# Mutating a helical minibinder against Asgard Rpo4

The target was Rpo4, a subunit of DNA-directed RNA polymerase from the Asgard group of archaea. The site was a mostly helical surface bordered by loops, with a mix of hydrophobic, polar and charged side chains.

Target sequence: MPKEIISEEEVTLPQVKKLLAQRSKEGELSFQQSITLEHASTFSRLAPAASTKLVDRLLKKYEVSRAQAVQIVNIAPTTVEELKSILDARSANLTDEQMIEIVDLVIKSRS

Starting binder, 64 residues: MSKSKFSDEDKKEAKKQFRQFQKEFKKIRRELRKNGEEISTKERVKLHKKFNKIIRFLIYLLQN

All structures and binding effects here were computed, and only experiments could confirm them. The starting binder could not be placed on the target with confidence. Each step mutated the binder and compared it with the reference, the best design up to that point.

## T41→I

T41→I, in the second helix, left predicted affinity about level. The isoleucine lay against target I75 and E82, but this contact brought no clear benefit, and the starting design remained the reference.

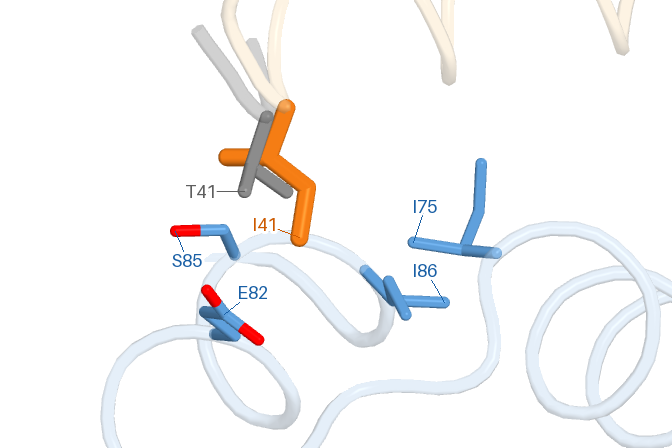
T41→I near target I75, E82, S85 and I86, with the old side chain gray, the new one orange and target residues blue. Each close-up shows one of several predicted models, with close polar atoms joined by dashes; only those that persist from model to model count as bonds in the text.

## H48→N

H48→N, also in the second helix, was predicted to boost binding and became the reference. The binder now had a defined position, with N48 hydrogen-bonded to target Q71. A compact amide, able to donate and accept hydrogen bonds, probably suited this polar spot better than the histidine ring.

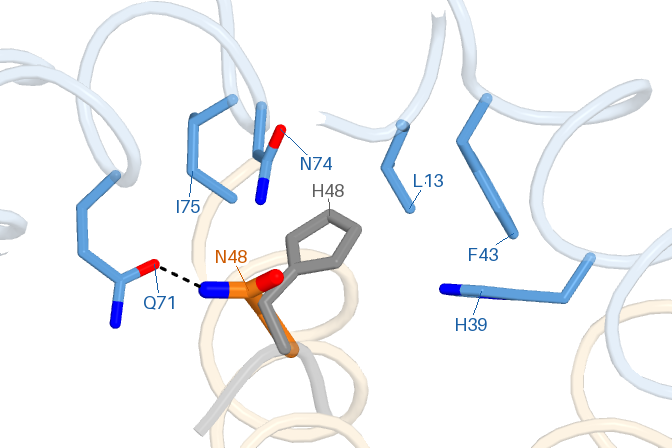
H48→N among target H39, F43, Q71 and N74.

## L62→M

Predicted binding was essentially unchanged by L62→M, near the C-terminus. Leucine had touched target L20; methionine also reached L19, and its backbone hydrogen-bonded to target R23. Either hydrophobic side chain seemed acceptable, and the mutation was set aside.

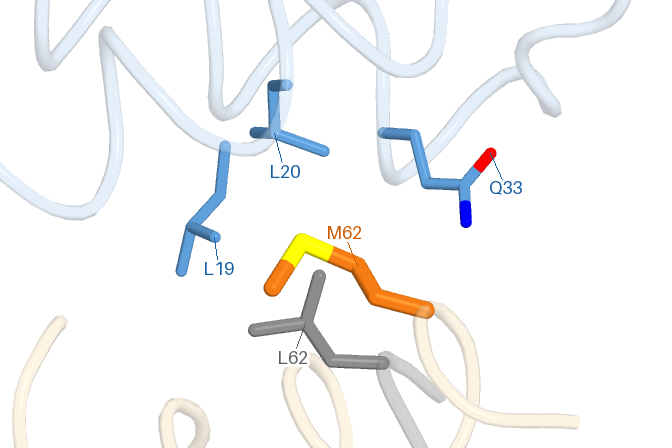
L62→M beside target L19, L20 and Q33.

## F18→L and F21→R

With F18→L and F21→R in the first helix, predicted affinity fell, and the pair was dropped. F18 had rested on target Q32 and I35, and F21 on target H39. The mutant had no reliable placement, suggesting that at least one ring helped seat this helix.

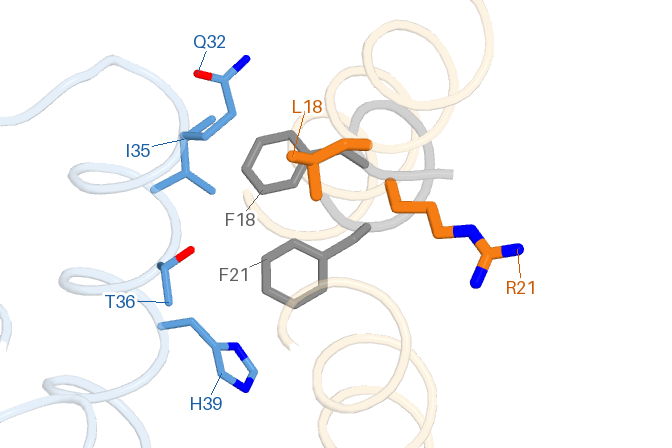
F18→L and F21→R opposite target Q32, I35, T36 and H39.

## R29→K, T41→I, I54→F and L62→M

The design combining R29→K, T41→I, I54→F and L62→M was expected to be a much stronger binder, and all four were carried forward. K29 preserved the salt bridge to target E38. I41 gave up threonine's hydrogen bond to target E82 but nestled against I75, E82 and S85. F54 grazed target T36, where isoleucine had made no lasting contact, and M62 spread from target L20 to L19, R23 and Q33.

Elsewhere, binder F18 gained target F31, and binder R56 formed a salt bridge with target E10. Broader packing at both ends of the second helix may have helped, but T41→I and L62→M had each been neutral alone, and no single mutation could be credited.

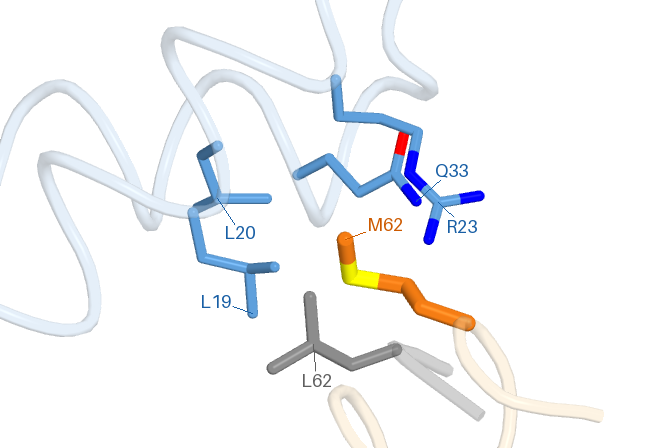
L62→M with target L19, L20, R23 and Q33.

## V45→L, L47→F, R56→H and M62→R

Together, V45→L, L47→F, R56→H and M62→R were predicted to diminish binding sharply and were discarded. V45 had touched target I86, L47 target H39 and F43, and M62 target L19 and L20, while R56 had paired with target E10. No dependable complex emerged. Crowding, the lost salt bridge or a charge beside the target's leucines could each have contributed.

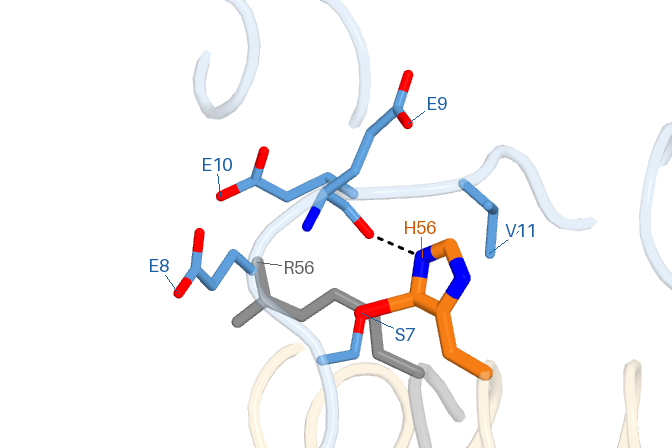
R56→H beside the target loop containing E8, E9 and E10.

## N52→Q

Predicted affinity rose with N52→Q, which joined the reference. Asparagine had only brushed target V11, Q71 and N74. Glutamine lay along target E10 and hydrogen-bonded to the backbone of V11, so its extra methylene apparently supplied the reach needed to engage this loop.

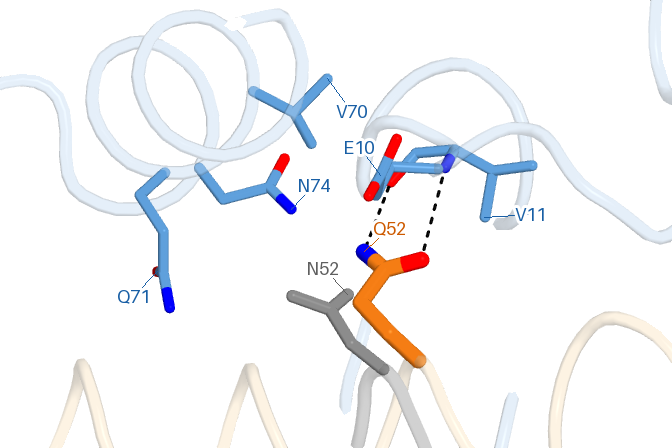
N52→Q near target E10, V11, Q71 and N74.

## K5→Q, N48→H, F54→L and L58→K

K5→Q, N48→H, F54→L and L58→K produced what was expected to be a far weaker binder, so the reference stood. H48 contacted target F43, N74 and I75 but lacked the hydrogen bond to Q71, consistent with the earlier preference for asparagine. K58 shifted to target Q32 from leucine's partners, Q33 and T36. L54 lost the light touch on target T36, and position 5 stayed disengaged. The individual costs could not be separated.

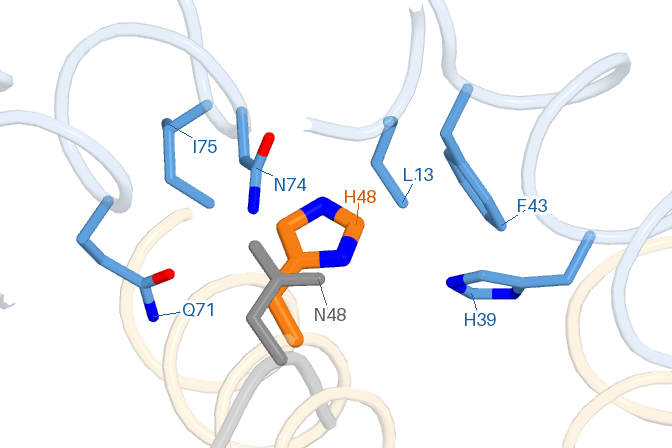
N48→H among target F43, Q71, N74 and I75.

## K5→L, I41→E, L47→I and Q52→D

Predicted affinity fell steeply with K5→L, I41→E, L47→I and Q52→D, and none was kept. E41 formed a salt bridge with target R45, but sat near the like charge of E82 and lost isoleucine's contacts with S85 and I86. D52 hydrogen-bonded to target Q71 instead of the V11 backbone. L5 skimmed target E8, and I47 added target F43. Placing carboxylates near acidic parts of the target plausibly outweighed these new contacts.

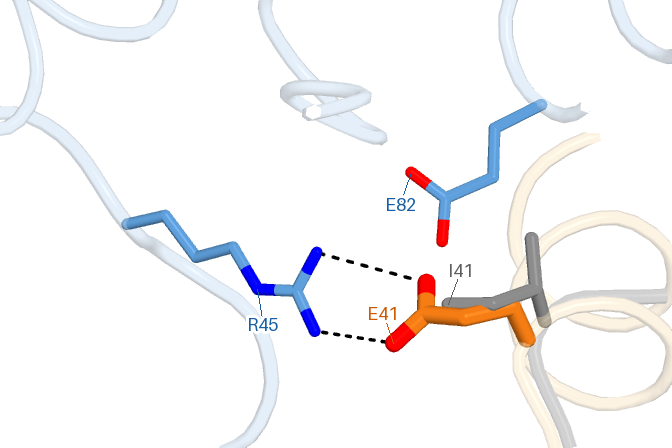
I41→E near target R45 and E82, with the old binder overlaid on the new pose.

## F18→E, I39→L, I41→M and L58→R

The set F18→E, I39→L, I41→M and L58→R was predicted to diminish binding greatly and was rejected. F18 had covered target F31, Q32 and I35, I41 target E82, S85 and I86, and L58 target Q33 and T36; loop residue I39 had no stable partner. The mutant's position was uncertain, perhaps because charges had replaced hydrophobic side chains at 18 and 58.

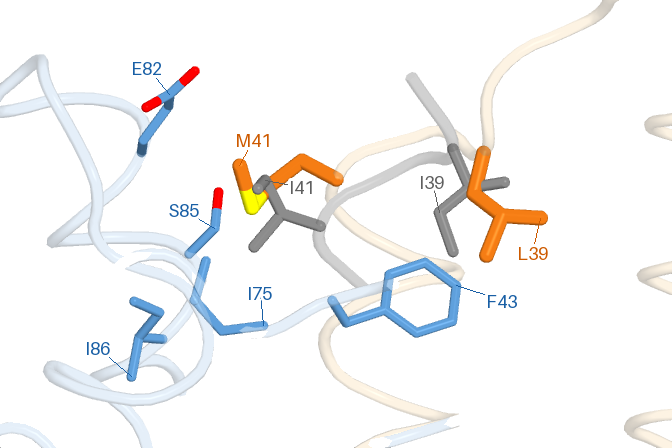
I41→M and I39→L near target F43, I75, E82 and I86.

## F25→E, L47→F, F51→H and I59→M

A much weaker binder was expected from F25→E, L47→F, F51→H and I59→M, which were not retained. F25 had spanned target I35, E38, H39 and F43, whereas glutamate held only H39, with a hydrogen bond. F51 had sat among target L13, V16, T36 and H39, and histidine engaged none of them steadily. F47 kept target H39, and M59 moved from target I5 to V16, L19 and L20. Losing the central phenylalanines was the likeliest cause.

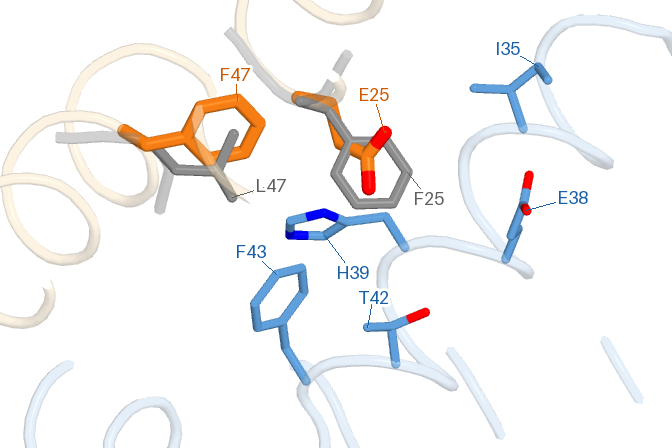
F25→E and L47→F facing target I35, E38, H39 and F43.

## F6→L and Q22→M

F6→L with Q22→M made little difference to predicted affinity, and the reference was unchanged. Position 6 had no persistent contact in either form. M22 kept glutamine's contact with target F31 and added I35, without evident gain.

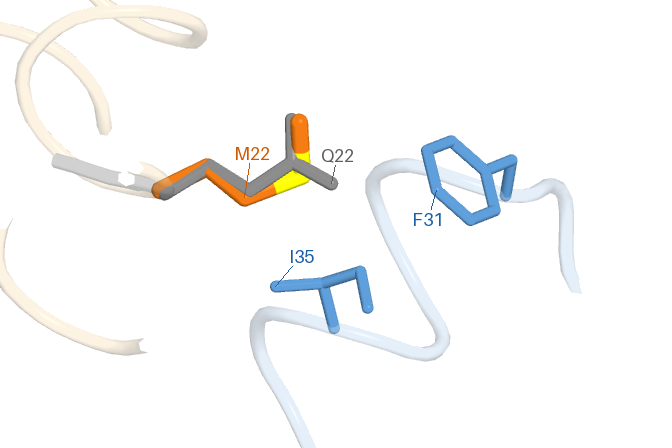
Q22→M beside target F31 and I35.

## E38→K and F57→L

E38→K, in the binder's connecting loop, and F57→L, in its second helix, were together predicted to boost binding, and both were adopted. Neither position touched the target consistently before or after, and binder L58 lost target T36, so the contacts did not explain the gain. A longer-range electrostatic effect was possible but untested.

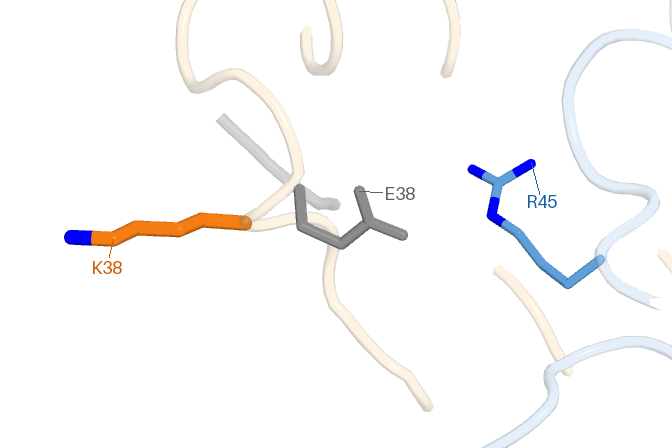
Binder mutation E38→K with target R45.

## F21→S, I41→Q, N48→M and R56→K

With F21→S, I41→Q, N48→M and R56→K, predicted affinity dropped a long way, and the set was abandoned. F21 had leaned on target H39, I41 on the patch around target I75 and I86, and R56 on target E8 and E9. Methionine could not reproduce N48's hydrogen bond to target Q71. With no trustworthy placement for the mutant, the cause remained unresolved.

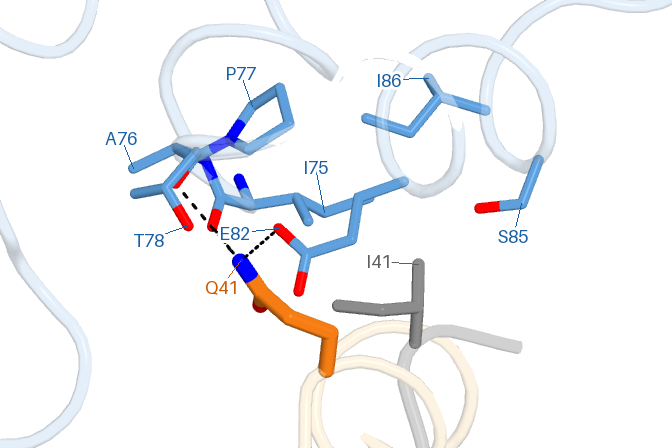
I41→Q near target I75, E82, S85 and I86.

## F21→Q, K42→L, R44→K and F51→Y

F21→Q, K42→L, R44→K and F51→Y were predicted to diminish binding severely and were left out. Q21 lost target H39, and Y51 lost all of phenylalanine's steady contacts, suggesting that a hydroxyl fitted poorly near target L13 and V16. L42 gave up a hydrogen bond to the target's S85 backbone. K44 kept target I75 but lost F43 and the hydrogen bond to the N74 backbone. Any of these losses could have mattered.

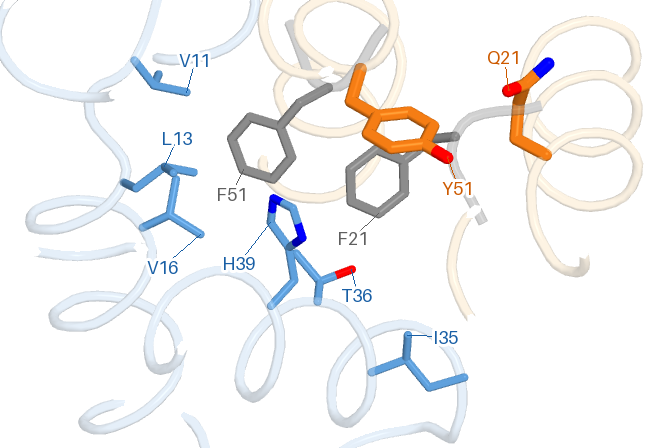
F51→Y and F21→Q near target L13, V16, T36 and H39.

## Q22→M and K26→L

Pairing Q22→M with K26→L was expected to give a far weaker binder, and neither was kept. M22 moved from target F31 to Q32 and I35, and previously disengaged position 26 also met I35. Meanwhile, binder F18 lost target F31 and I35, and binder F21 lost target H39. Since Q22→M had been tolerated in an earlier pair, L26 may have drawn the helix out of position, though it was never tested alone.

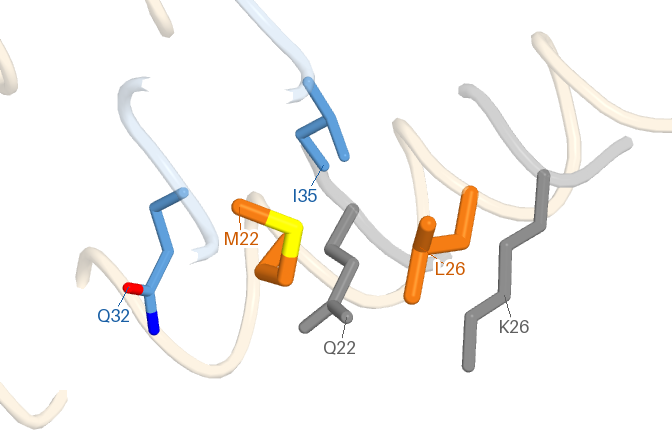
Q22→M and K26→L near target Q32 and I35, with the old binder overlaid on the new pose.

## F18→I and V45→I

Predicted affinity fell markedly with F18→I and V45→I, so the reference held. I18 retained target Q32 but lost F31 and I35. I45 kept target I86 and gained S85, but lost I75 and Q71, including a backbone hydrogen bond to the latter. Both mutations preserved hydrophobicity, which suggested that shape mattered at one or both positions.

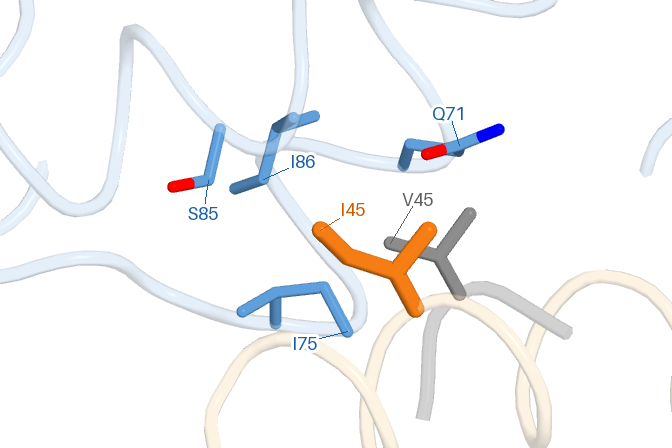
V45→I among target Q71, I75, S85 and I86.

## The resulting design

The best design came from the E38→K and F57→L step and also carried R29→K, T41→I, H48→N, N52→Q, I54→F and L62→M. It had a confidently modelled interface and was expected to be a much stronger binder than the start.

Final sequence: MSKSKFSDEDKKEAKKQFRQFQKEFKKIKRELRKNGEKISIKERVKLNKKFQKFIRLLIYLMQN

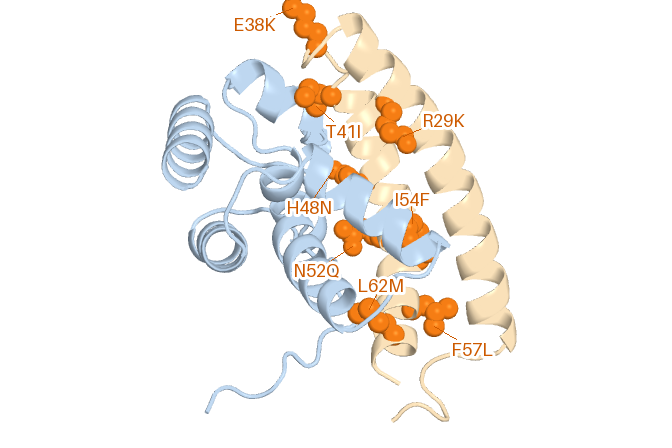
The final complex, with the target pale blue, the binder pale orange and side chains differing from the start as orange spheres.

## What the predictions favored

The predictions favored phenylalanines at binder positions 18, 21 and 25, along the target surface from F31 to H39, and at 51, against target L13 and V16. Every design that replaced one had lower predicted affinity, although always alongside other mutations. Hydrophobic contacts extended outward through binder I41 and V45 near target I75 and I86, and through leucine or methionine at 62 near target L19 and L20.

The clearest individual preferences were for amides: asparagine at 48 for target Q71, and glutamine at 52 for the target's V11 backbone. The best model also used binder K42 and R44 to hydrogen-bond to the target backbone, K29 to pair with target E38, and R56 alongside target E8 and E9.

The predictions argued against polar replacements for the interface phenylalanines, acidic residues at 41 or 52, larger side chains at 45, and positive charges at 58 or 62, though these warnings all came from combined mutations. Extra hydrophobic contact around target I35 brought no predicted gain, and was best avoided where it displaced the aromatic contacts already there.